Side-chain changes in a minibinder against a Campylobacter SDR oxidoreductase

The starting design was a 64-residue minibinder whose two helices lay against a largely hydrophobic, helical patch near the C-terminus of its target, an SDR family NAD(P)-dependent oxidoreductase from an unclassified Campylobacter. All structures and outcomes here were predicted computationally, and none was tested at the bench.

Target sequence: MNKTALITGASSGLGREFAWICAENGYDLVITARNTDALNALKTELEAKFGVRVFVFGADLSQNTSADKICEFARENSLKIDILINNAGFGDHGEFAKSDLKKQLEMVQVNIASLLNLTHYFANLMIEQNGGKILNIASAASLTAGPKMSVYYASKAFVRNFSVALGEELRAQNISVTAFCPGPVATNFGERAGVKNAKIFARSDDANAVARRGFEAMMSGKTLVYDGRFMLLANLLTRIFPLKFCAKVTGFLNG

Starting design: MDKEFKEFVKEMIEIAKKKQEQSKKNGDLDEEEMELLKEFIQFLKNLYKYLKKNGGDDDDLPFR

Folding the sequences together gives this model.
Amino acid sequence: MNKTALITGASSGLGREFAWICAENGYDLVITARNTDALNALKTELEAKFGVRVFVFGADLSQNTSADKICEFARENSLKIDILINNAGFGDHGEFAKSDLKKQLEMVQVNIASLLNLTHYFANLMIEQNGGKILNIASAASLTAGPKMSVYYASKAFVRNFSVALGEELRAQNISVTAFCPGPVATNFGERAGVKNAKIFARSDDANAVARRGFEAMMSGKTLVYDGRFMLLANLLTRIFPLKFCAKVTGFLNG
Amino acid sequence: MDKEFKEFVKEMIEIAKKKQEQSKKNGDLDEEEMELLKEFIQFLKNLYKYLKKNGGDDDDLPFR
């Protein structure tokens, strides 16, 4: 009997790679994102290559009802979700005071509120199922404050701290929660955040390699992972320098 | 990037070196962390030397 993984933000970048890796490991999938054409193409490819079942659900997690609809979809199809990968997220770049507030609030909805909604629903089902694994994708941004990307940095810090706390709560229930903090990867994130040429988003690894390490960390039940030497250095520096000082550094880097 | 950035880099070097010396005494950083700190300090020293030589005015920073 195949276990099932639910992956948000699955149409591109790390999410697409997580879907590929889960299918490669024999998981049936629920893949969700805005771009249903990309999801359907991925479904066809994965089903043909690995023989797993792939369920596609188009959803825009910036809408406050979308997480509920994903949960309803899983319920209506009697899907037992063994792995939840909360990968959907986006950032922005620019002075907060000049920003489009609606877009800032949408970032909070996607990166925080929808993640909370999905996690709450599926964690409760995992408790009833006596097990499960949750992988929450944080970022280097989770480590400190980032001028000109203030909401994004704060949202990733939320994800990191929430994930560690939740993992501690759920340990006795045979449920692991992994906060995975990747460094810069070769994805569309830089273009969507308007920071394609920012120094902090310089390439480090391809998305498949990063996703593979994140998947393995989740499968090993690790709580908090900083992926690669860049992230290890970043974590060290945030322990050495005061937060205000780190904010000045990230301000220079974010330009 | 101007005189402020050059002084900021100098400040970073001083803080990092102080932490390095403290950690040699109290052992709060493991061997890998100490090596990373050493590499970072060297990077900052090179950057500071570059900024000092060029006045830290209109020149681009070394590529990362």
């Amino acid at each position: 009997m195949n276990k099932t993984a639910l992956i948000t933000g699955a149409s591109s970048g790390l999410g697409r790679e997580f879907a590929w890796i889960c299918a490669e490991n024999g998981y049936d999938l629920v893949i969700t994102a805005r771009n249903t054409d990309a999801l359907n193409a991925l479904k066809t490819e994965l089903e043909a290559k690995f023989g797993v079942r792939v369920f596609v659900f188009g959803a825009d997690l910036s809408q406050n009802t979308s997480a509920d609809k994903i949960c309803e979809f899983a319920r209506e199809n009697s899907l037992k979700i063994d792995i939840l990968i909360n990968n959907a997220g986006f950032g922005d770049h620019g002075e907060f005071a000049k920003s489009d507030l609606k877009k800032q609030l949408e970032m909070v909805q996607v990166n925080i509120a929808s993640l909370l909604n999905l996690t709450h629903y599926f964690a409760n089902l995992m408790i009833e199922q006596n097990g499960g694994k949750i992988l929450n994708i944080a970022s280097a941004a989770s480590l400190t404050a980032g001028p000109k990307m203030s909401v994004y940095y704060a949202s990733k810090a939320f994800v990191r701290n929430f994930s560690v706390a939740l993992g501690e709560e759920l340990r006795a229930q045979n449920i692991s929660v992994t906060a995975f903090c990747p460094g810069p990867v070769a994805t569309n994130f830089g273009e969507r955040a308007g920071v394609k040429n920012a120094k902090i988003f310089a390439r480090s690894d391809d998305a498949n390699a990063v996703a593979r390490r994140g998947f393995e960390a989740m499968m090993s039940g690790k709580t908090l992972v900083y992926d690669g030497r860049f992230m290890l250095l970043a974590n060290l520096l945030t322990r050495i320098f005061p937060l205000k000082f780190c904010a000045k550094v990230t301000g220079f880097l974010n330009g | 990037m101007d005189k402020e950035f050059k002084e900021f880099v100098k400040e970073m070097i001083e803080i990092a070196k102080k932490k390095q010396e403290q950690s040699k005494k109290n052992g709060d950083l493991d061997e890998e962390e100490m090596e990373l700190l050493k590499e970072f300090i060297q990077f900052l020293k090179n950057l500071y030397k570059y900024l000092k030589k060029n006045g830290g005015d209109d020149d681009d920073l070394p590529f990362r």

Below, positions up to 64 belong to the binder, and all higher numbers to the target. On the first helix, F5, F8, E11, M12, I15 and K19 followed the target's surface from F252 back to I240. On the second, L36 and F40 covered L232, L233 and L237, while E33 and E39 made salt bridges with R239 and R229, respectively.

1. The first step combined F8W, K19L and L61Q. F8 had rested against the target's F245, K248 and V249, K19 against I240, and L61 had no regular partner. Predicted binding was weaker than for the starting design, and the binder could not be placed reliably. Tryptophan may have been too bulky at position 8, though K19L could also have been responsible.

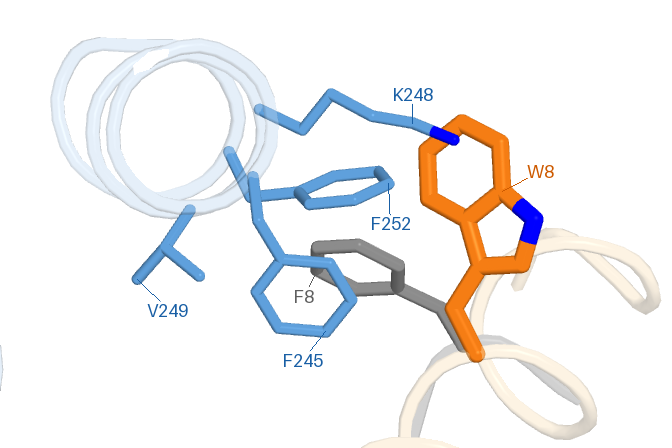
F8W overlaid on the earlier pose, with the old side chain gray, the new one orange, and target residues F245, K248, V249 and F252 blue. The close-ups each come from a single predicted structure, whose polar contacts are dashed; some don't hold up in repeat predictions, and the text doesn't count them.

2. F5A and M12L changed residues that had touched F252 and the F241/F245 pair, respectively, while R64D altered a tail residue with no lasting contact. The variant scored below the starting design, with no dependable binding position. Losing the ring at position 5 plausibly left F252 less well covered.

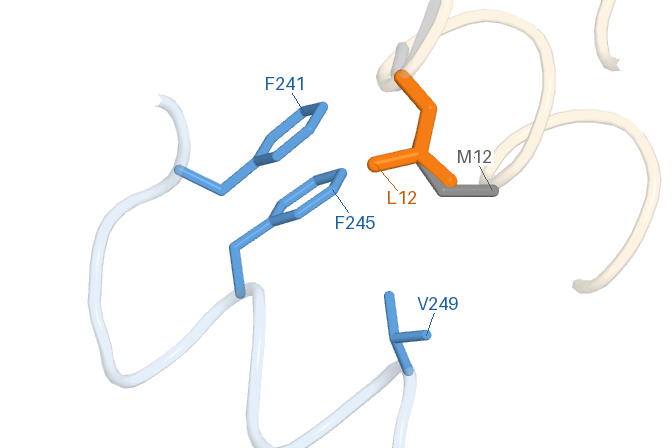
M12L overlaid on the earlier pose, beside target residues F241, F245 and V249.

3. F5L replaced the ring on F252, and E32R reversed a charge that had only grazed R229 and L232. The modelled interaction got weaker, and its geometry was uncertain. Leucine may have offered too little surface, or the new arginine may have been repelled by R229.

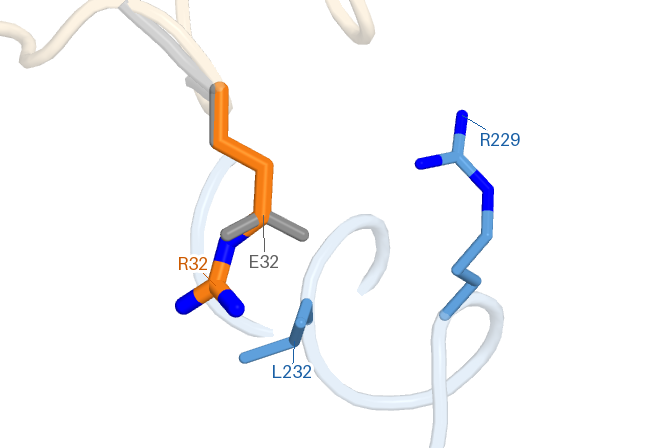
E32R overlaid on the earlier pose, near target residues R229 and L232.

4. E11W and E39Q removed two glutamates, the first lying against F245 and the second paired with R229. Predicted binding was weaker, and no clear arrangement emerged. Glutamine can hydrogen bond but cannot form a salt bridge, so losing the charge opposite R229 was one likely cost.

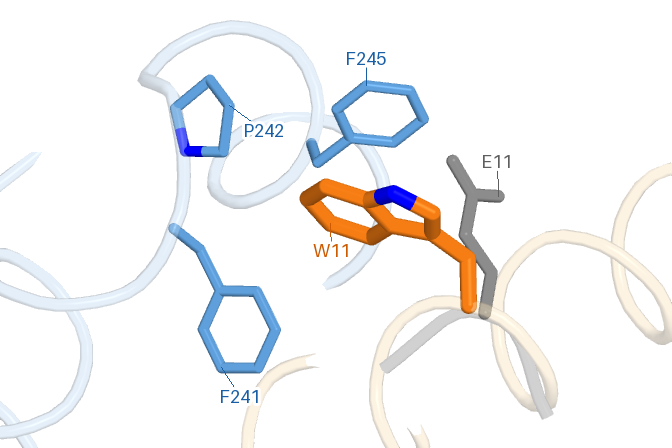
E11W with target residues F241, P242 and F245.

5. E32Y, E39Q and F40M all fell on the second helix. E32 had brushed R229 and L232, E39 had paired with R229, and F40 had sat among L233, L237 and F241. This design scored below the starting one and could not be positioned with confidence. Both the missing charge and the exchange of a rigid ring for flexible methionine could have contributed.

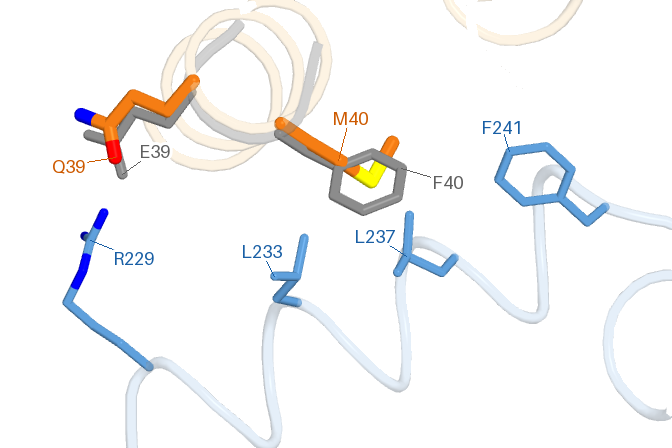
F40M and E39Q overlaid on the earlier pose, with target residues R229, L233, L237 and F241.

6. F40A cut the side chain facing L233, L237 and F241 down to a methyl group, and L61P changed the tail, which had no consistent contact. The modelled interaction got weaker, leaving no trustworthy placement. An unfilled hydrophobic space at position 40 was the simplest explanation, although proline might also have affected the tail.

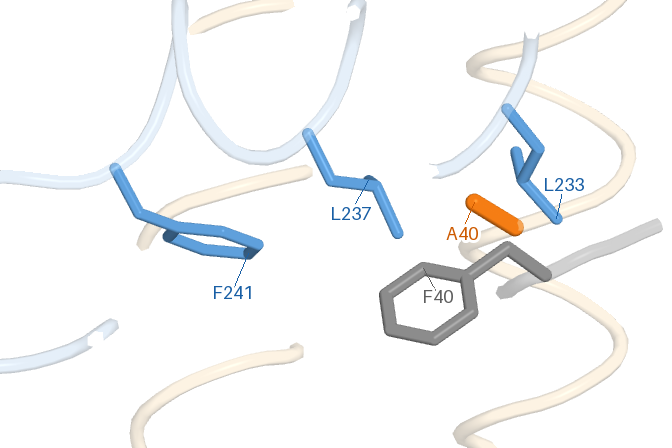
F40A with target residues L233, L237 and F241.

7. F5Q, E33K and L37F came together. F5 had covered F252, E33 had paired with R239, and L37 had just reached L236 and I240. Predicted binding was weaker, so the starting design remained the best design so far. The new contacts were unresolved, but a polar group facing F252 and a lysine facing R239 both seemed poor matches.

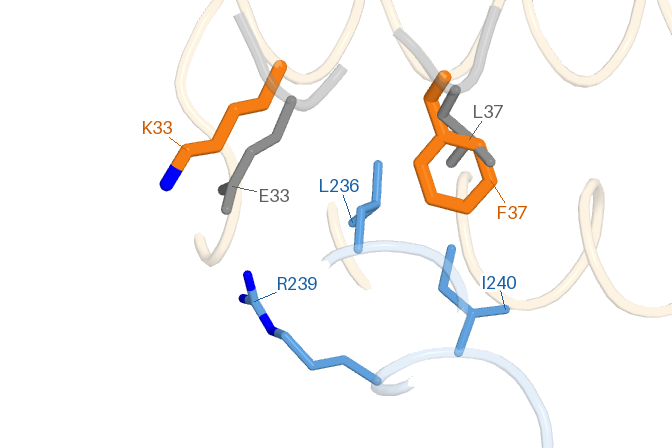
L37F and E33K overlaid on the earlier pose, with target residues L236, R239 and I240.

8. F5W, A16L and F43Y enlarged three side chains. F5 had lain on F252, A16 had scarcely reached F241, and F43 had lacked a stable partner. The variant scored above the starting design, and all three changes were carried forward. The binder shifted, with W5 spanning F252 and L253, L16 meeting L237, I240 and F241, and Y43 reaching V195. F40 gained I200 and left F241, while L36 lost L233. Greater burial of hydrophobic surface probably helped, but no single change could be credited.

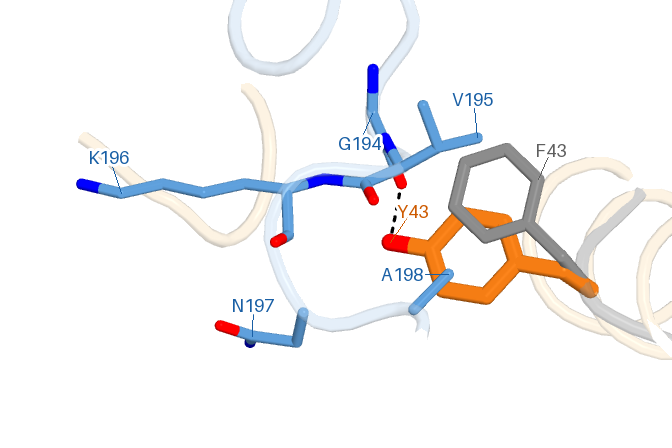
F43Y, with the old binder overlaid on the new pose, beside target residues G194, V195, K196, N197 and A198.

9. F8M and L36F removed one ring and added another. F8 had been touching F245, K248 and F252, and L36 had been against R229 and L232. Predicted binding was far weaker than for the step 8 design, with no settled docking position. Methionine may have lacked the flat face suited to position 8, or phenylalanine may have crowded position 36.

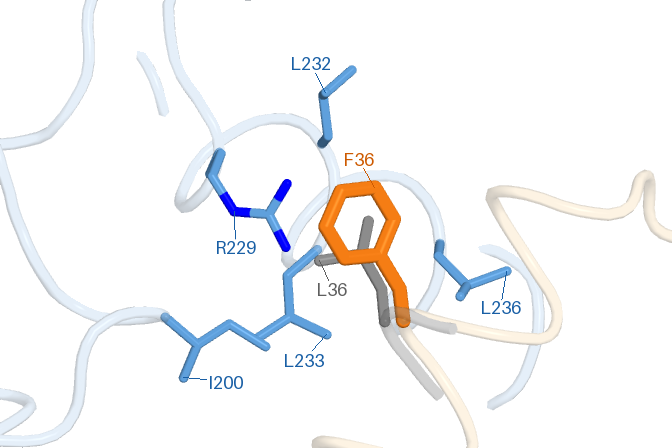
L36F with target residues I200, R229, L232, L233 and L236.

10. I15T and L47E put more polar side chains where I15 had contacted F241 and L47 had skimmed A193. The modelled interaction got stronger, making this the best design so far. T15 kept F241, E47 had no persistent contact, and F8 picked up V249. A smaller residue at position 15 might have let the first helix settle better, though the contacts explained little of the gain.

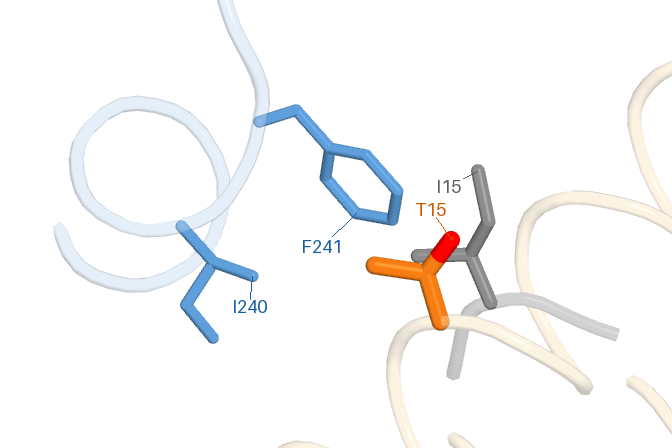
I15T with target residues I240 and F241.

11. E4M changed a residue at the edge of F252, and T15F put a ring where threonine had touched F241. The pair scored below the step 10 design and was dropped. M4 did settle onto F252, and F15 reached both I240 and F241, but L36 lost R229. The added bulk may have disturbed the fit elsewhere, so extra local contacts were no guarantee of a better interface.

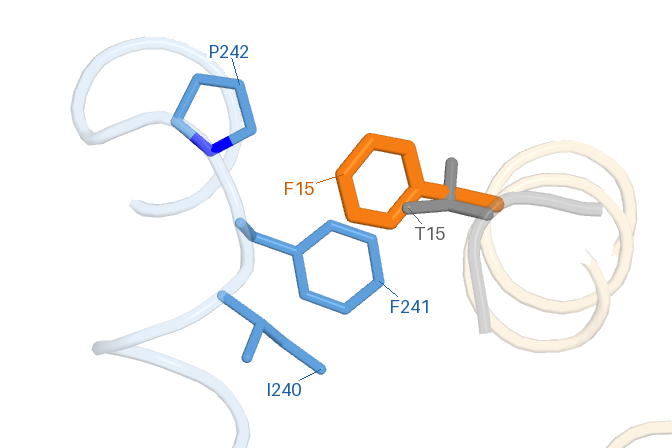
T15F with target residues I240, F241 and P242.

12. E4Y and E33W exchanged glutamates for aromatics. E4 had only brushed F252, whereas E33 had formed the salt bridge with R239. The modelled interaction got much weaker, and the binder's placement became unreliable. Large rings may have fitted these edge positions poorly, or the lost negative charge may have mattered.

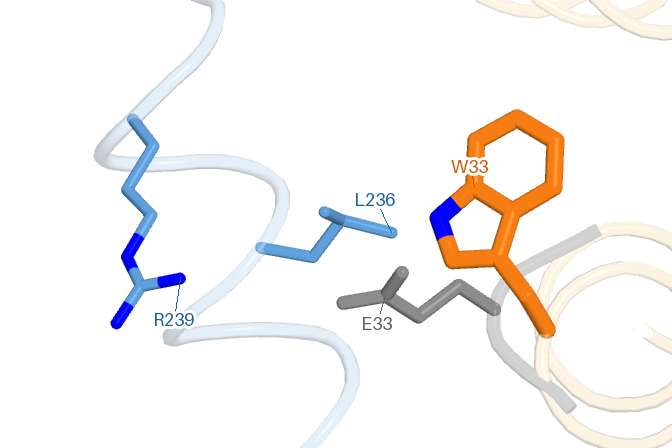
E33W with target residues L236 and R239.

13. E33K and E39R reversed the charges that had paired with R239 and R229. The result scored far below the best design so far and had no well-defined binding mode. Repulsion was the likely reason, since positive side chains now occupied the positions that had faced both target arginines.

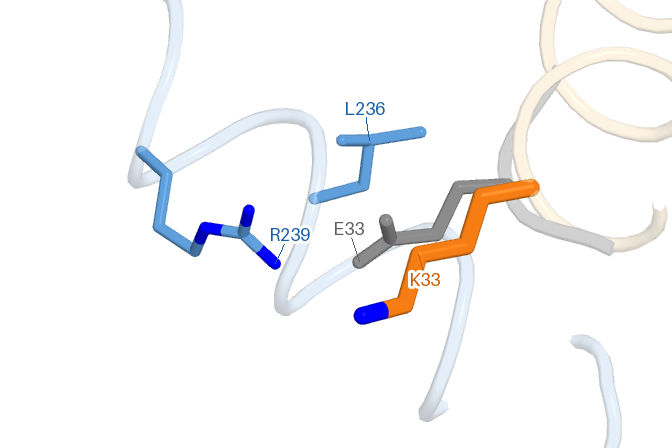
E33K overlaid on the earlier pose, with target residues L236 and R239.

14. L37F enlarged a residue that had lightly touched L236, and Y43F removed the hydroxyl from one that by then had no stable contact. Predicted binding was much weaker, and the complex could not be modelled confidently. Those sparse contacts did not explain so large a drop. L37F had also appeared in step 7, which raised the possibility of crowding, but a role for the hydroxyl could not be excluded.

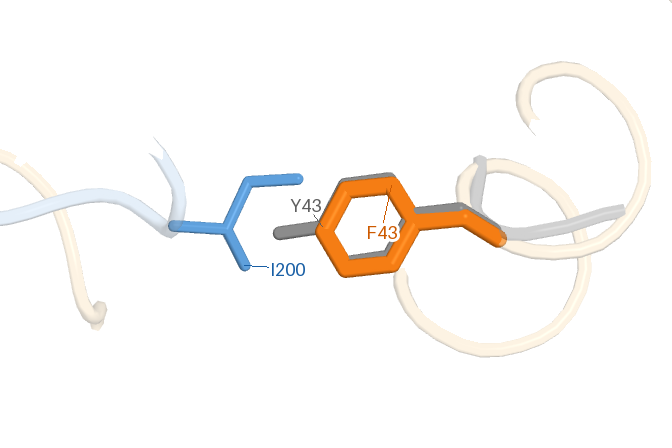
Y43F overlaid on the earlier pose, near target residue I200.

15. M1D changed the N-terminal residue, which had leaned on F252, and F8Y added a hydroxyl to the ring among F245, K248, V249 and F252. Predicted binding was stronger than for the step 10 design, and both changes were kept. D1 only grazed F252, Y8 retained F245, K248 and V249, and E33 lost its salt bridge with R239. The contacts did not account for the gain, although tyrosine may have suited a partly exposed site beside K248.

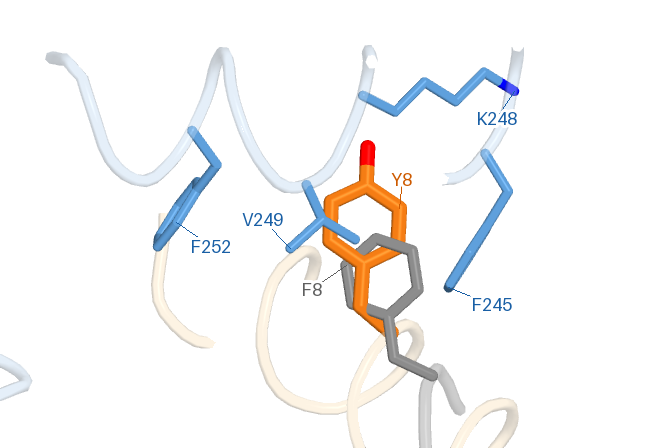
F8Y with target residues F245, K248, V249 and F252.

16. L37I and K52A altered second-helix residues that had no regular target partner at this stage. The modelled interaction stayed about the same, and neither change was adopted. I37 met L236, E33 touched L236 and recovered R239, and L29 lost L236. These gains and the loss may simply have balanced out.

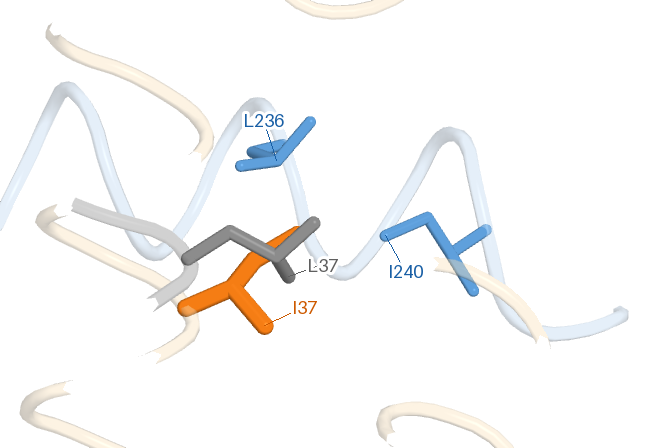
L37I with target residues L236 and I240.

17. K19T shortened the side chain lying along I240, and L36G removed the one against R229 and L232. This variant scored far below the step 15 design, with no reliable placement. Glycine offers no side chain to bury and tends to destabilize helices, making it a likely cause, though threonine may also have fallen short of I240.

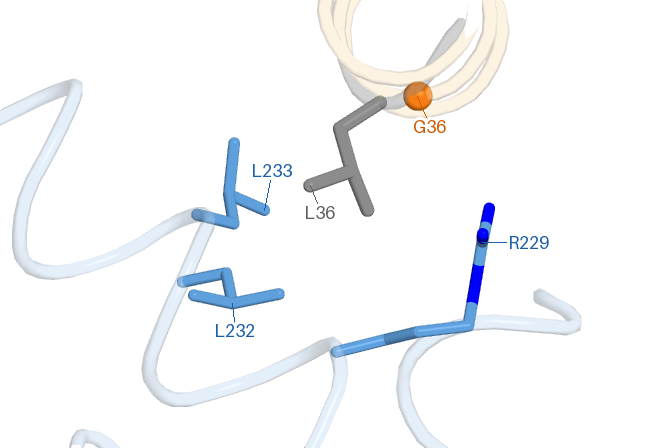
L36G overlaid on the earlier pose, with target residues R229, L232 and L233.

18. K6R and Q20Y changed first-helix residues that had made no sustained contact with the target. Predicted binding was essentially unchanged, so the best design so far stood. Neither new side chain engaged the target, which probably explained the lack of effect. The salt bridge between E33 and R239 returned without evident benefit.

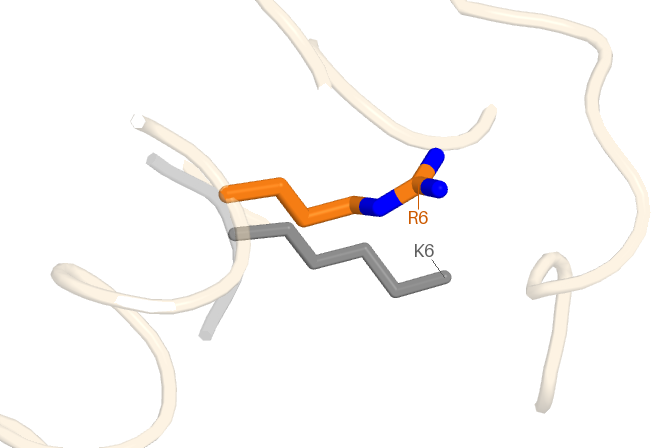
K6R, with no target residue close enough to be drawn.

The best design overall came from step 15 and carried M1D, F5W, F8Y, I15T, A16L, F43Y and L47E. It scored far above the starting design, and its interface was predicted with confidence.

Final design: DDKEWKEYVKEMIETLKKKQEQSKKNGDLDEEEMELLKEFIQYLKNEYKYLKKNGGDDDDLPFR

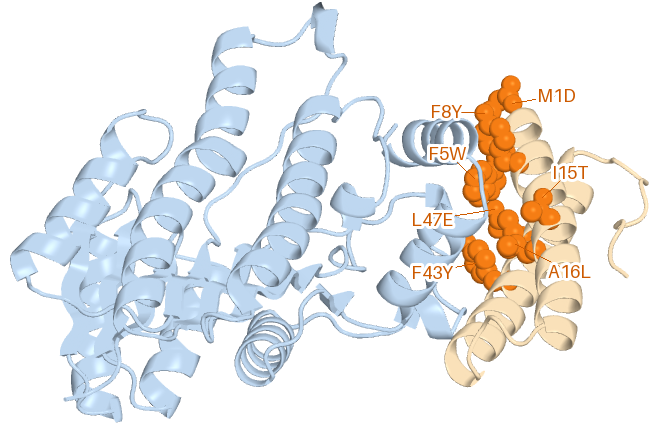
The whole final complex, with the target pale blue, the binder pale orange, and side chains that differ from the start as orange spheres.

For this target, the predictions favored a well-fitted hydrophobic face with acidic residues at its edges. On the first helix, that meant a large aromatic at position 5 over F252 and L253, tyrosine at 8 against F245, K248 and V249, and leucine at 16 against L237, I240 and F241. M12 and a compact T15 covered F241, with E11 on F245 and K19 on I240, while L29 in the loop met L236. On the second helix, they favored leucine at 36 against R229 and L232, phenylalanine at 40 against I200, L233 and L237, and tyrosine at 43, which ended up beside A198 and F201. E39 paired with R229 and D2 with R192. The salt bridge from E33 to R239 appeared dispensable, although every variant that replaced E33 scored lower.

Because changes always came in groups, these preferences remained inferences. The predictions argued against positive charges at binder positions 33 and 39, against removing the rings at 5, 8 or 40, against stripping the side chain from 36, and against bulky aromatics at 15, 33, 36 or 37.